Designing a minibinder against a glutaredoxin domain-containing protein

The target is a glutaredoxin domain-containing protein from Bryopsida.

Target sequence: MAVAKVQELIEQNPLIVFSKSKCPFCKTVKELFKSLEVEPRVVEIDLEKDGGAIQKALFQTSKQLTVPNVFIGGEHIGGNDAVKALHSKGELVVKLKKARVLKADDEENPQPKDEVRKTEAESAQEQALKADGATNIVV

Starting binder sequence: QPSDEELEAMFRELSEEELKKIANKLGKNGNYRAAAIALKVIAERTGDELWADLYEFIKEIVKAEEQ

Computed backbone of the complex, before any changes:
Amino acid sequence: MAVAKVQELIEQNPLIVFSKSKCPFCKTVKELFKSLEVEPRVVEIDLEKDGGAIQKALFQTSKQLTVPNVFIGGEHIGGNDAVKALHSKGELVVKLKKARVLKADDEENPQPKDEVRKTEAESAQEQALKADGATNIVV
Amino acid sequence: QPSDEELEAMFRELSEEELKKIANKLGKNGNYRAAAIALKVIAERTGDELWADLYEFIKEIVKAEEQ
């Protein structure tokens, strides 16, 4: 069934974009992820033999009628406007790290070269992260 | 409280991209009757079989919910 296929694709691909090959907003979303150095799994529904069934299954799964249709870590993110909104708030990168699409900062621990000033740089980074984290995430 | 005909006339004045955003919002809010009207206009403008197929699918949901 196409619903099961879509759900399996979402489960197996921590970043997946359902797309149409000539869609300008789909291109915009793909380029944004490329600029973040991630490559989504892309399904071009207009090129799939069962594209109509996939499209119906996407509505059944997410209630979204349009492409791009983006899922991160199994969570329905939305389309171009939703992805751009998360990115402008700094929340897109957080979701990509949580889904392990991007490496967490701890996993790419930079070599400490200046231990005397490391604490001050980490405090500034923590305050910036806490300022972003003070923004409530709307479910 | 617009009629279906009034909604269709309003939707025909929108750009394709504005109309797609509205169809999406209507679908997410569960207003499938209005969403189907928007999808009808999109399918007619684009001639796209995927849009037409989606329109027919949403129309069937509306029928099922009215029973």

Every structure and binding effect we discuss comes from computation, and none has been measured.

Our first trial puts N24D/F57W in the binder, which likely makes it a poorer binder than the starting sequence, our working design. D24 keeps a hydrogen bond to the backbone of target L65 but loses the one N24 makes to target T66. W57 adds target F59 to its neighbours K56 and Q60. With both changed together, we cannot assign the cost.

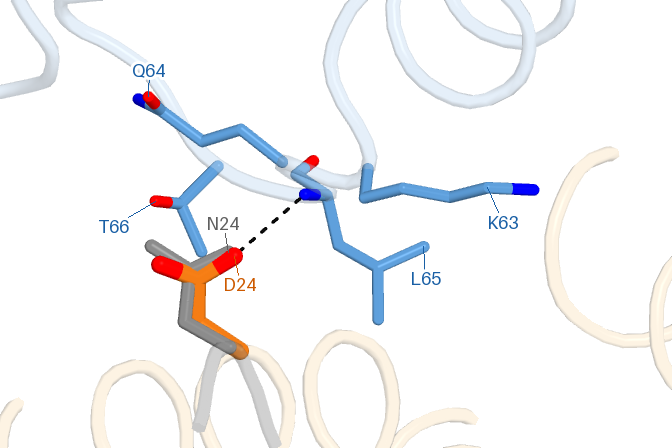
N24D beside target Q64, L65 and T66, with the old side chain in gray, the new one in orange and target residues in blue. Throughout, dashed lines are the polar contacts of just the one model drawn; the text goes by what most predictions agree on, which may be fewer bonds.

The K20H/N24D variant should bind the target about as well as the working design. Binder K20 only grazes target T66, whereas histidine rests against both T66 and F25. This time D24 keeps the hydrogen bonds and adds one to the target's T66 backbone. The extra contacts bring no clear benefit, though one mutation could be masking the other.

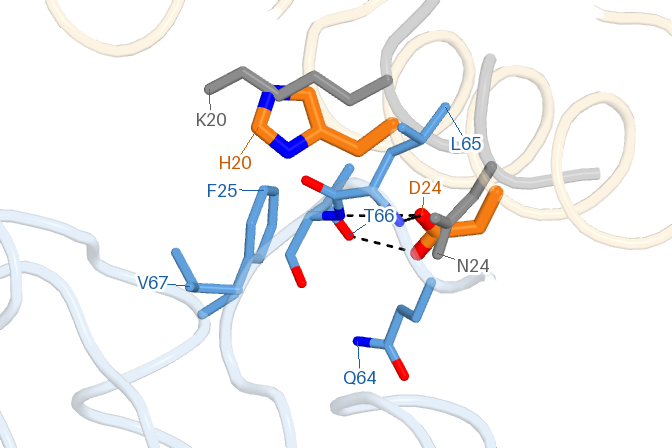
K20H and N24D with target F25, Q64, L65, T66 and V67.

Next, the L54T/F57W change greatly decreases predicted affinity. In the working design, binder L54 lies against target Q55 and L65. The variant has no reliably modelled complex, so we can only infer that the shorter, more polar threonine may give up needed nonpolar contact.

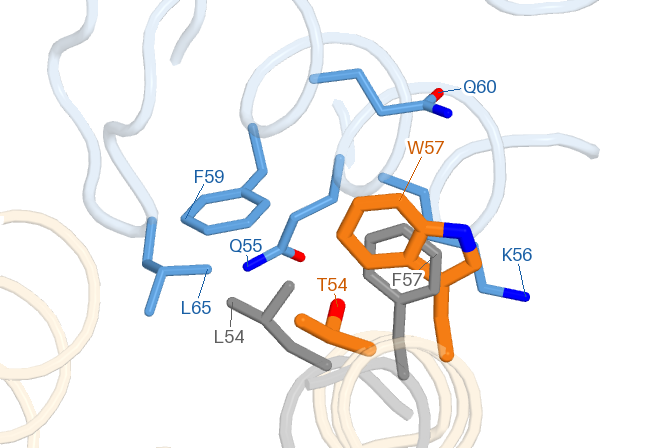
L54T and F57W with target Q55, K56, F59, Q60 and L65.

With F57W alone, the binder is predicted to underperform the working design. Tryptophan again reaches target F59, but the binder settles differently and its I58 loses touch with target L65. The larger ring may be awkward to accommodate. The loss is smaller than in the previous trial, which casts suspicion on L54T.

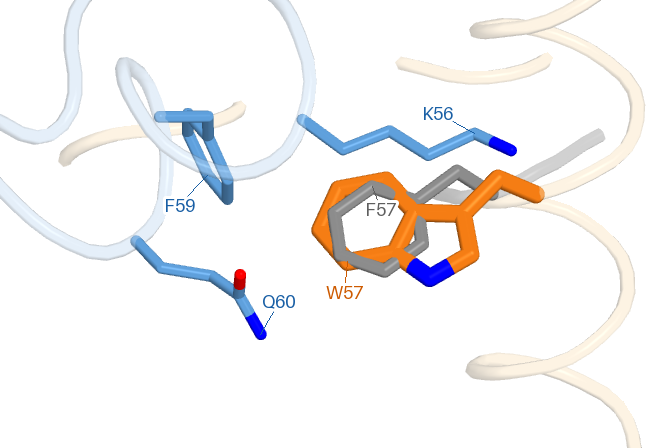
F57W with target K56, F59 and Q60.

The computed effect of K21R/Y32F on binding is negative. Arginine preserves the salt bridge to target D81, and phenylalanine preserves the contact with target F59. The binder does move on the target, but these contacts do not explain the loss.

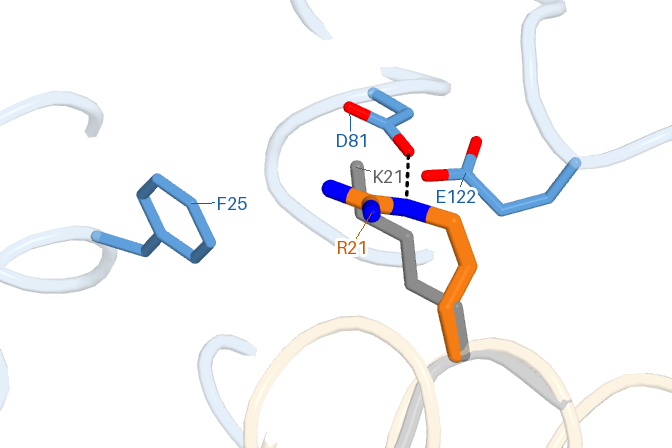
K21R near target F25 and D81, with the old binder overlaid on the new pose.

Take K21R by itself, and affinity probably stays level with the working design. Either positive side chain pairs with target D81. So the previous loss seems to involve Y32F, alone or in combination with the arginine.

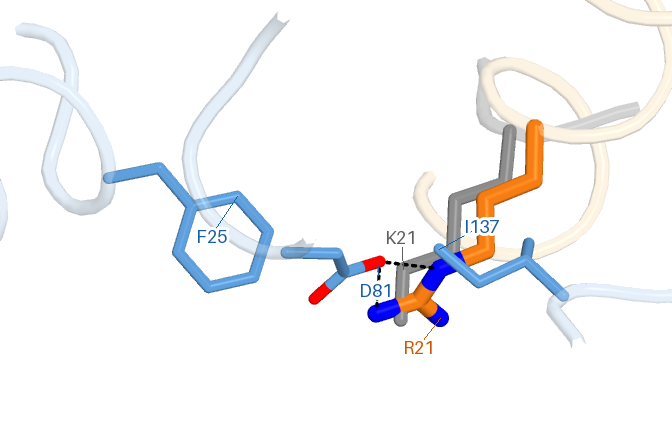
K21R with target F25, D81 and I137.

K28E/F57Y leaves the binder likely on par with the working design. Binder K28 leans on target K63 and Q64, while glutamate only brushes K63 despite its complementary charge. Y57 stays against target K56 and forms a hydrogen bond to Q60. The two changes may be minor, or may cancel.

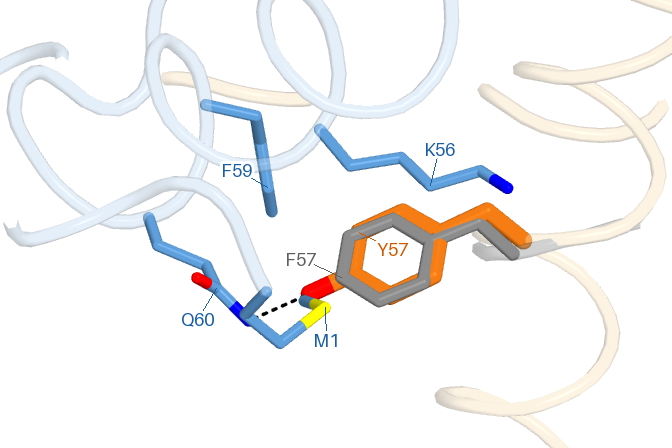
F57Y with target K56, F59 and Q60.

The K20E/I37V variant should also bind about as tightly as the working design. Glutamate at binder position 20 skims target T66 just as lysine does, and neither residue at 37 makes lasting contact. The binder repositions, but neither side chain seems to have much hold on the target to lose.

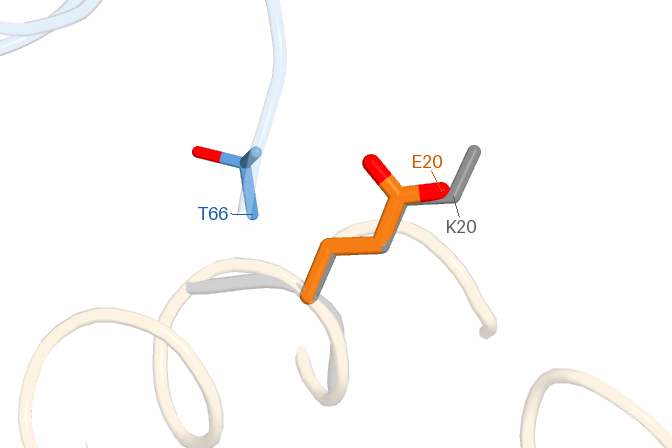
K20E near target T66, with the old binder overlaid on the new pose.

The K21Q/W51F change decreases predicted affinity. Glutamine reduces the salt bridge with target D81 to a hydrogen bond. Binder W51 has only glancing contact with target K20, L65 and T66, whereas phenylalanine settles against T66, and the binder sits differently. The lost charge, the new ring or both could be responsible.

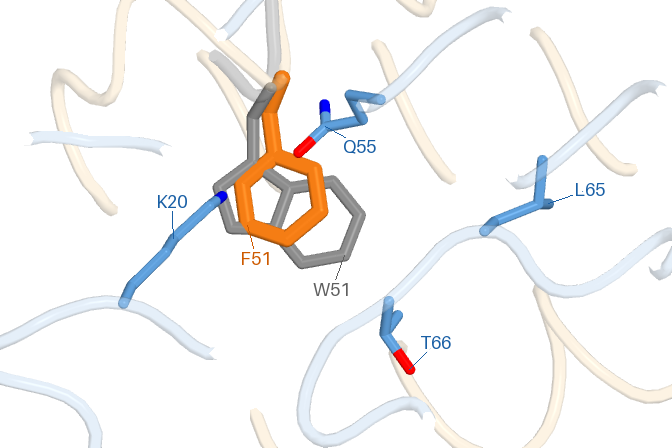
W51F with target K20, Q55, L65 and T66, with the old binder overlaid on the new pose.

With W51T, the binder is predicted to outperform the working design. A bulky ring that hardly engages the target gives way to a small hydroxyl side chain that hydrogen bonds to target K20. Binder N24 also gains a bond to the target's T66 backbone, although binder K21 loses its salt bridge to target D81. A small polar residue appears to suit this spot beside a lysine better than either ring. We carry W51T forward in the working design.

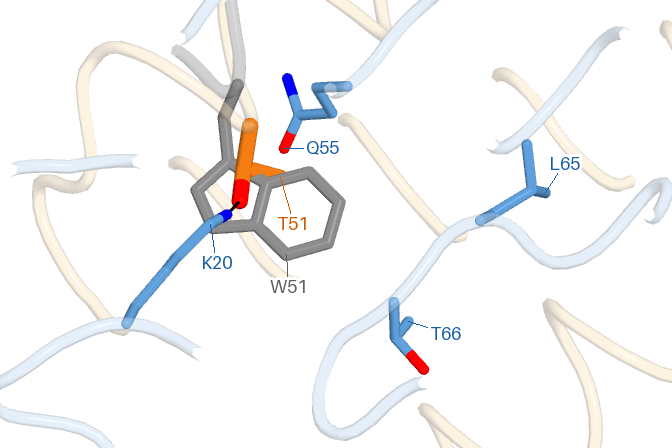
W51T with target K20, Q55, L65 and T66.

On this background, the computed effect of L54T/F57W is strongly negative. Binder L54 now touches target Q55, K56 and L65, and F57 touches K56 and F59. Replacing both again leaves no dependable model of the complex, so T51 does not rescue the pair.

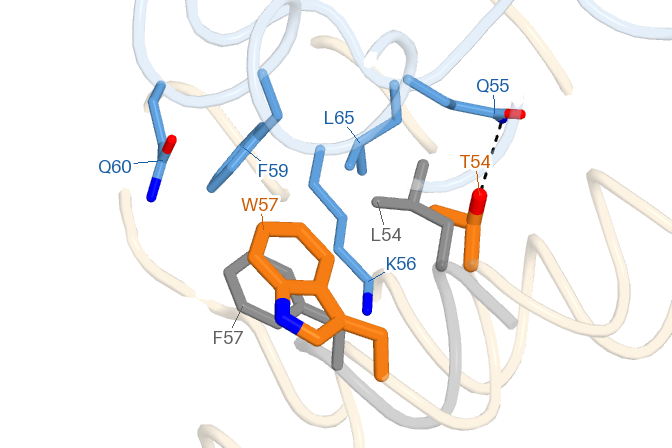
L54T and F57W with target Q55, K56, F59, Q60 and L65.

The K28W variant's affinity probably sinks far below the working design's. Binder K28 now hydrogen bonds to target H76, while tryptophan makes only faint contact with S62, K63 and H76. Binder N24 loses its bond to the target's T66 backbone, and the return of the salt bridge to target D81 does not compensate. A rigid ring may fit poorly along this polar edge.

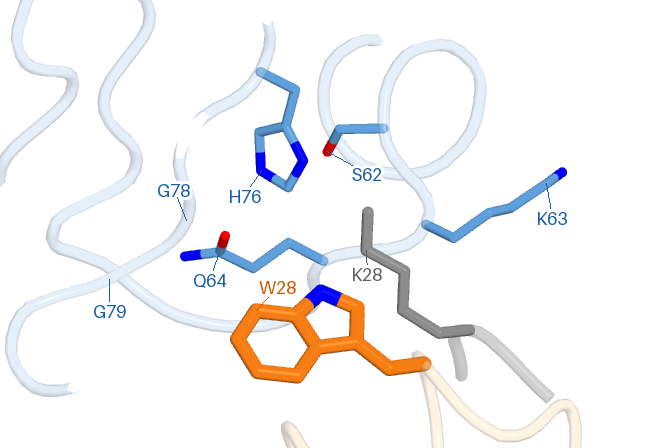
K28W with target S62, K63, Q64 and H76.

E17A/K20H likely makes a better binder than the working design. Alanine gives up a salt bridge to target K84 but stays against F25. Histidine gives up a hydrogen bond to the backbone of target V67, keeps T66 and adds F25. Perhaps that phenylalanine favors a methyl group and a ring over long charged neighbours, though we cannot credit either mutation alone. Both join W51T in the working design.

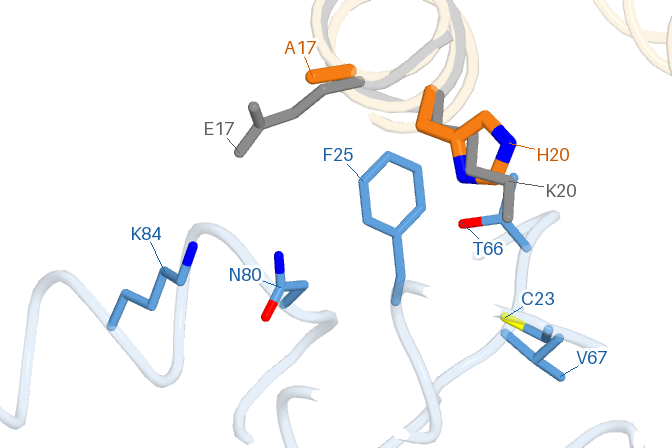
E17A and K20H with target F25, T66, V67 and K84.

The H20E/N24D variant should bind less tightly than the working design. Glutamate keeps target T66 but loses F25, as does binder E16. D24 retains the hydrogen bonds but no longer touches target Q64. Since N24D is also present in the neutral second trial, the lost cover over F25 is a plausible cause, though not an isolated one.

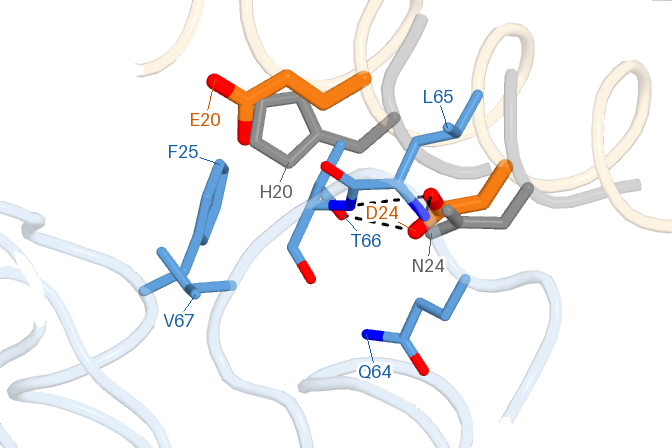
H20E and N24D with target F25, Q64, L65 and T66.

The I58M change leaves predicted affinity about the same. Methionine keeps target F59 and reaches L65, while binder F57 loses its contact with F59. Either nonpolar side chain seems to serve here.

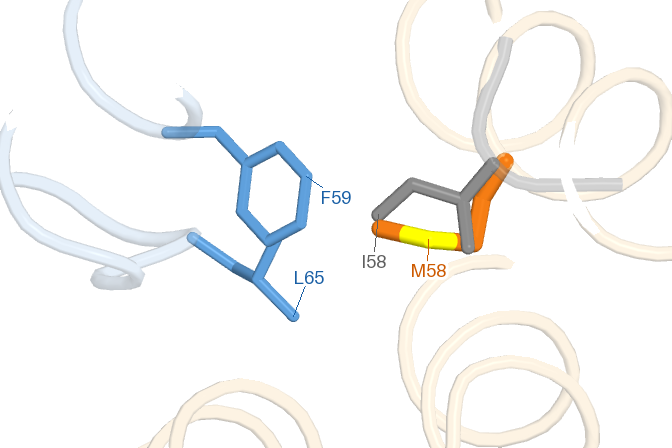
I58M with target F59 and L65.

With L54N/I58E, the binder is predicted to underperform the working design by a wide margin, and no trustworthy bound structure emerges. The original leucine and isoleucine cover target L65 and F59, respectively. An amide and a charge would be costly to strip of water against such a greasy surface, which may explain the result.

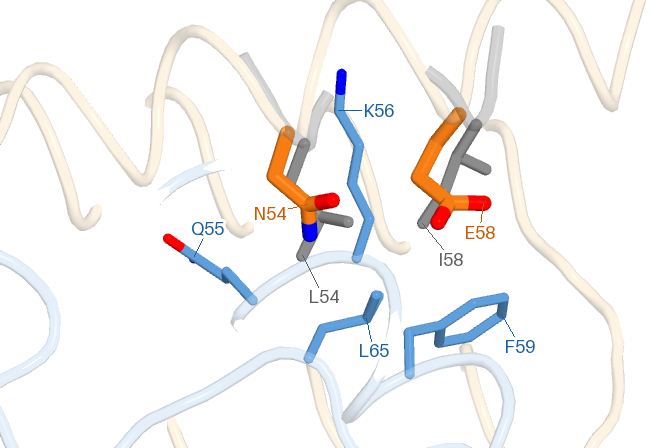
L54N and I58E with target Q55, K56, F59 and L65.

The computed effect of L54T/I58M is strongly negative. T54 hydrogen bonds to target Q55 but loses the leucine's snug contacts with Q55, K56 and L65, and binder L50 loses its backbone hydrogen bond to Q55. M58 behaves as before. Because I58M alone is neutral, the cost points to L54T: one polar bond apparently cannot replace the leucine's packing.

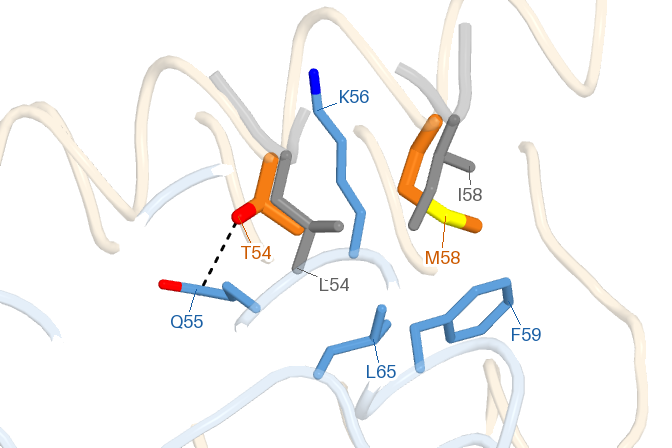
L54T and I58M with target Q55, K56, F59 and L65.

The Y32F/D53E variant's affinity probably stays level with the working design's. F32 keeps target F59 and adds K63, while E53 preserves the salt bridge to target K56 and lies along that side chain. Ring and charge are both conserved, and in this setting the tyrosine hydroxyl seems dispensable.

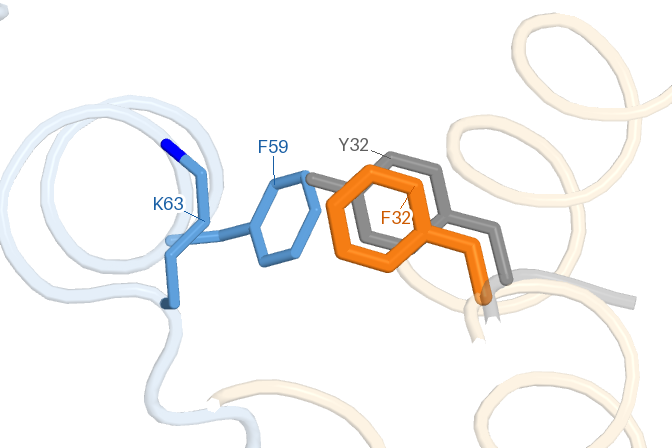
Y32F with target F59 and K63.

F57Y on its own is likely on par with the working design. Tyrosine keeps target K56 and F59 and adds a hydrogen bond to Q60. That bond may simply replace one with water, yielding little net gain.

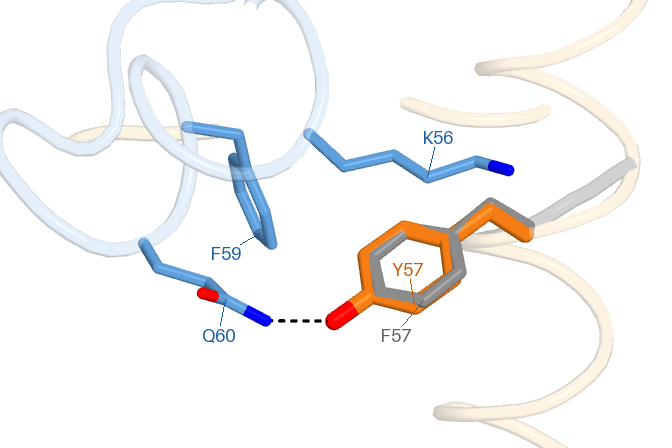
F57Y with target K56, F59 and Q60.

The best design overall is therefore E17A/K20H/W51T, which is predicted to bind far better than the starting binder.

Final binder sequence: QPSDEELEAMFRELSEAELHKIANKLGKNGNYRAAAIALKVIAERTGDELTADLYEFIKEIVKAEEQ

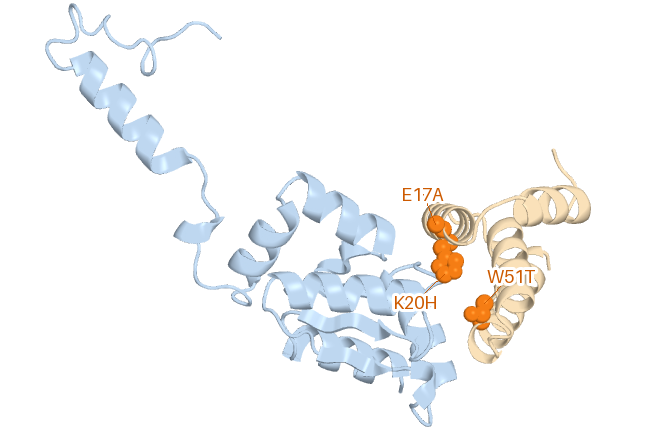
The final complex, with the target in pale blue, the binder in pale orange and side chains that differ from the start as orange spheres.

So what does this target want? The predictions favor nonpolar cover for target L65 and F59, supplied by binder L39, L54 and I58 and the rings at 32 and 57. Leucine at 54 has the strongest support, since every variant replacing it fares far worse. Position 58 accepts isoleucine or methionine, and 57 accepts phenylalanine or tyrosine. Over target F25, the favored combination is binder A17 with H20, alongside E16.

Around that core, the predictions favor well-placed polar groups. Binder N24 hydrogen bonds to target L65 and T66, with no sign that aspartate improves on it. The small T51 and acidic D48 engage target K20, an acid at binder position 53 pairs with target K56, and binder L50 rests against target I45 and D46 while its backbone bonds to Q55.

They argue against tryptophan at binder positions 28 and 57, a bulky ring at 51, and polar replacements in the nonpolar patch around 54 and 58. An added contact is not enough by itself, and appears to help only when the packing around it survives.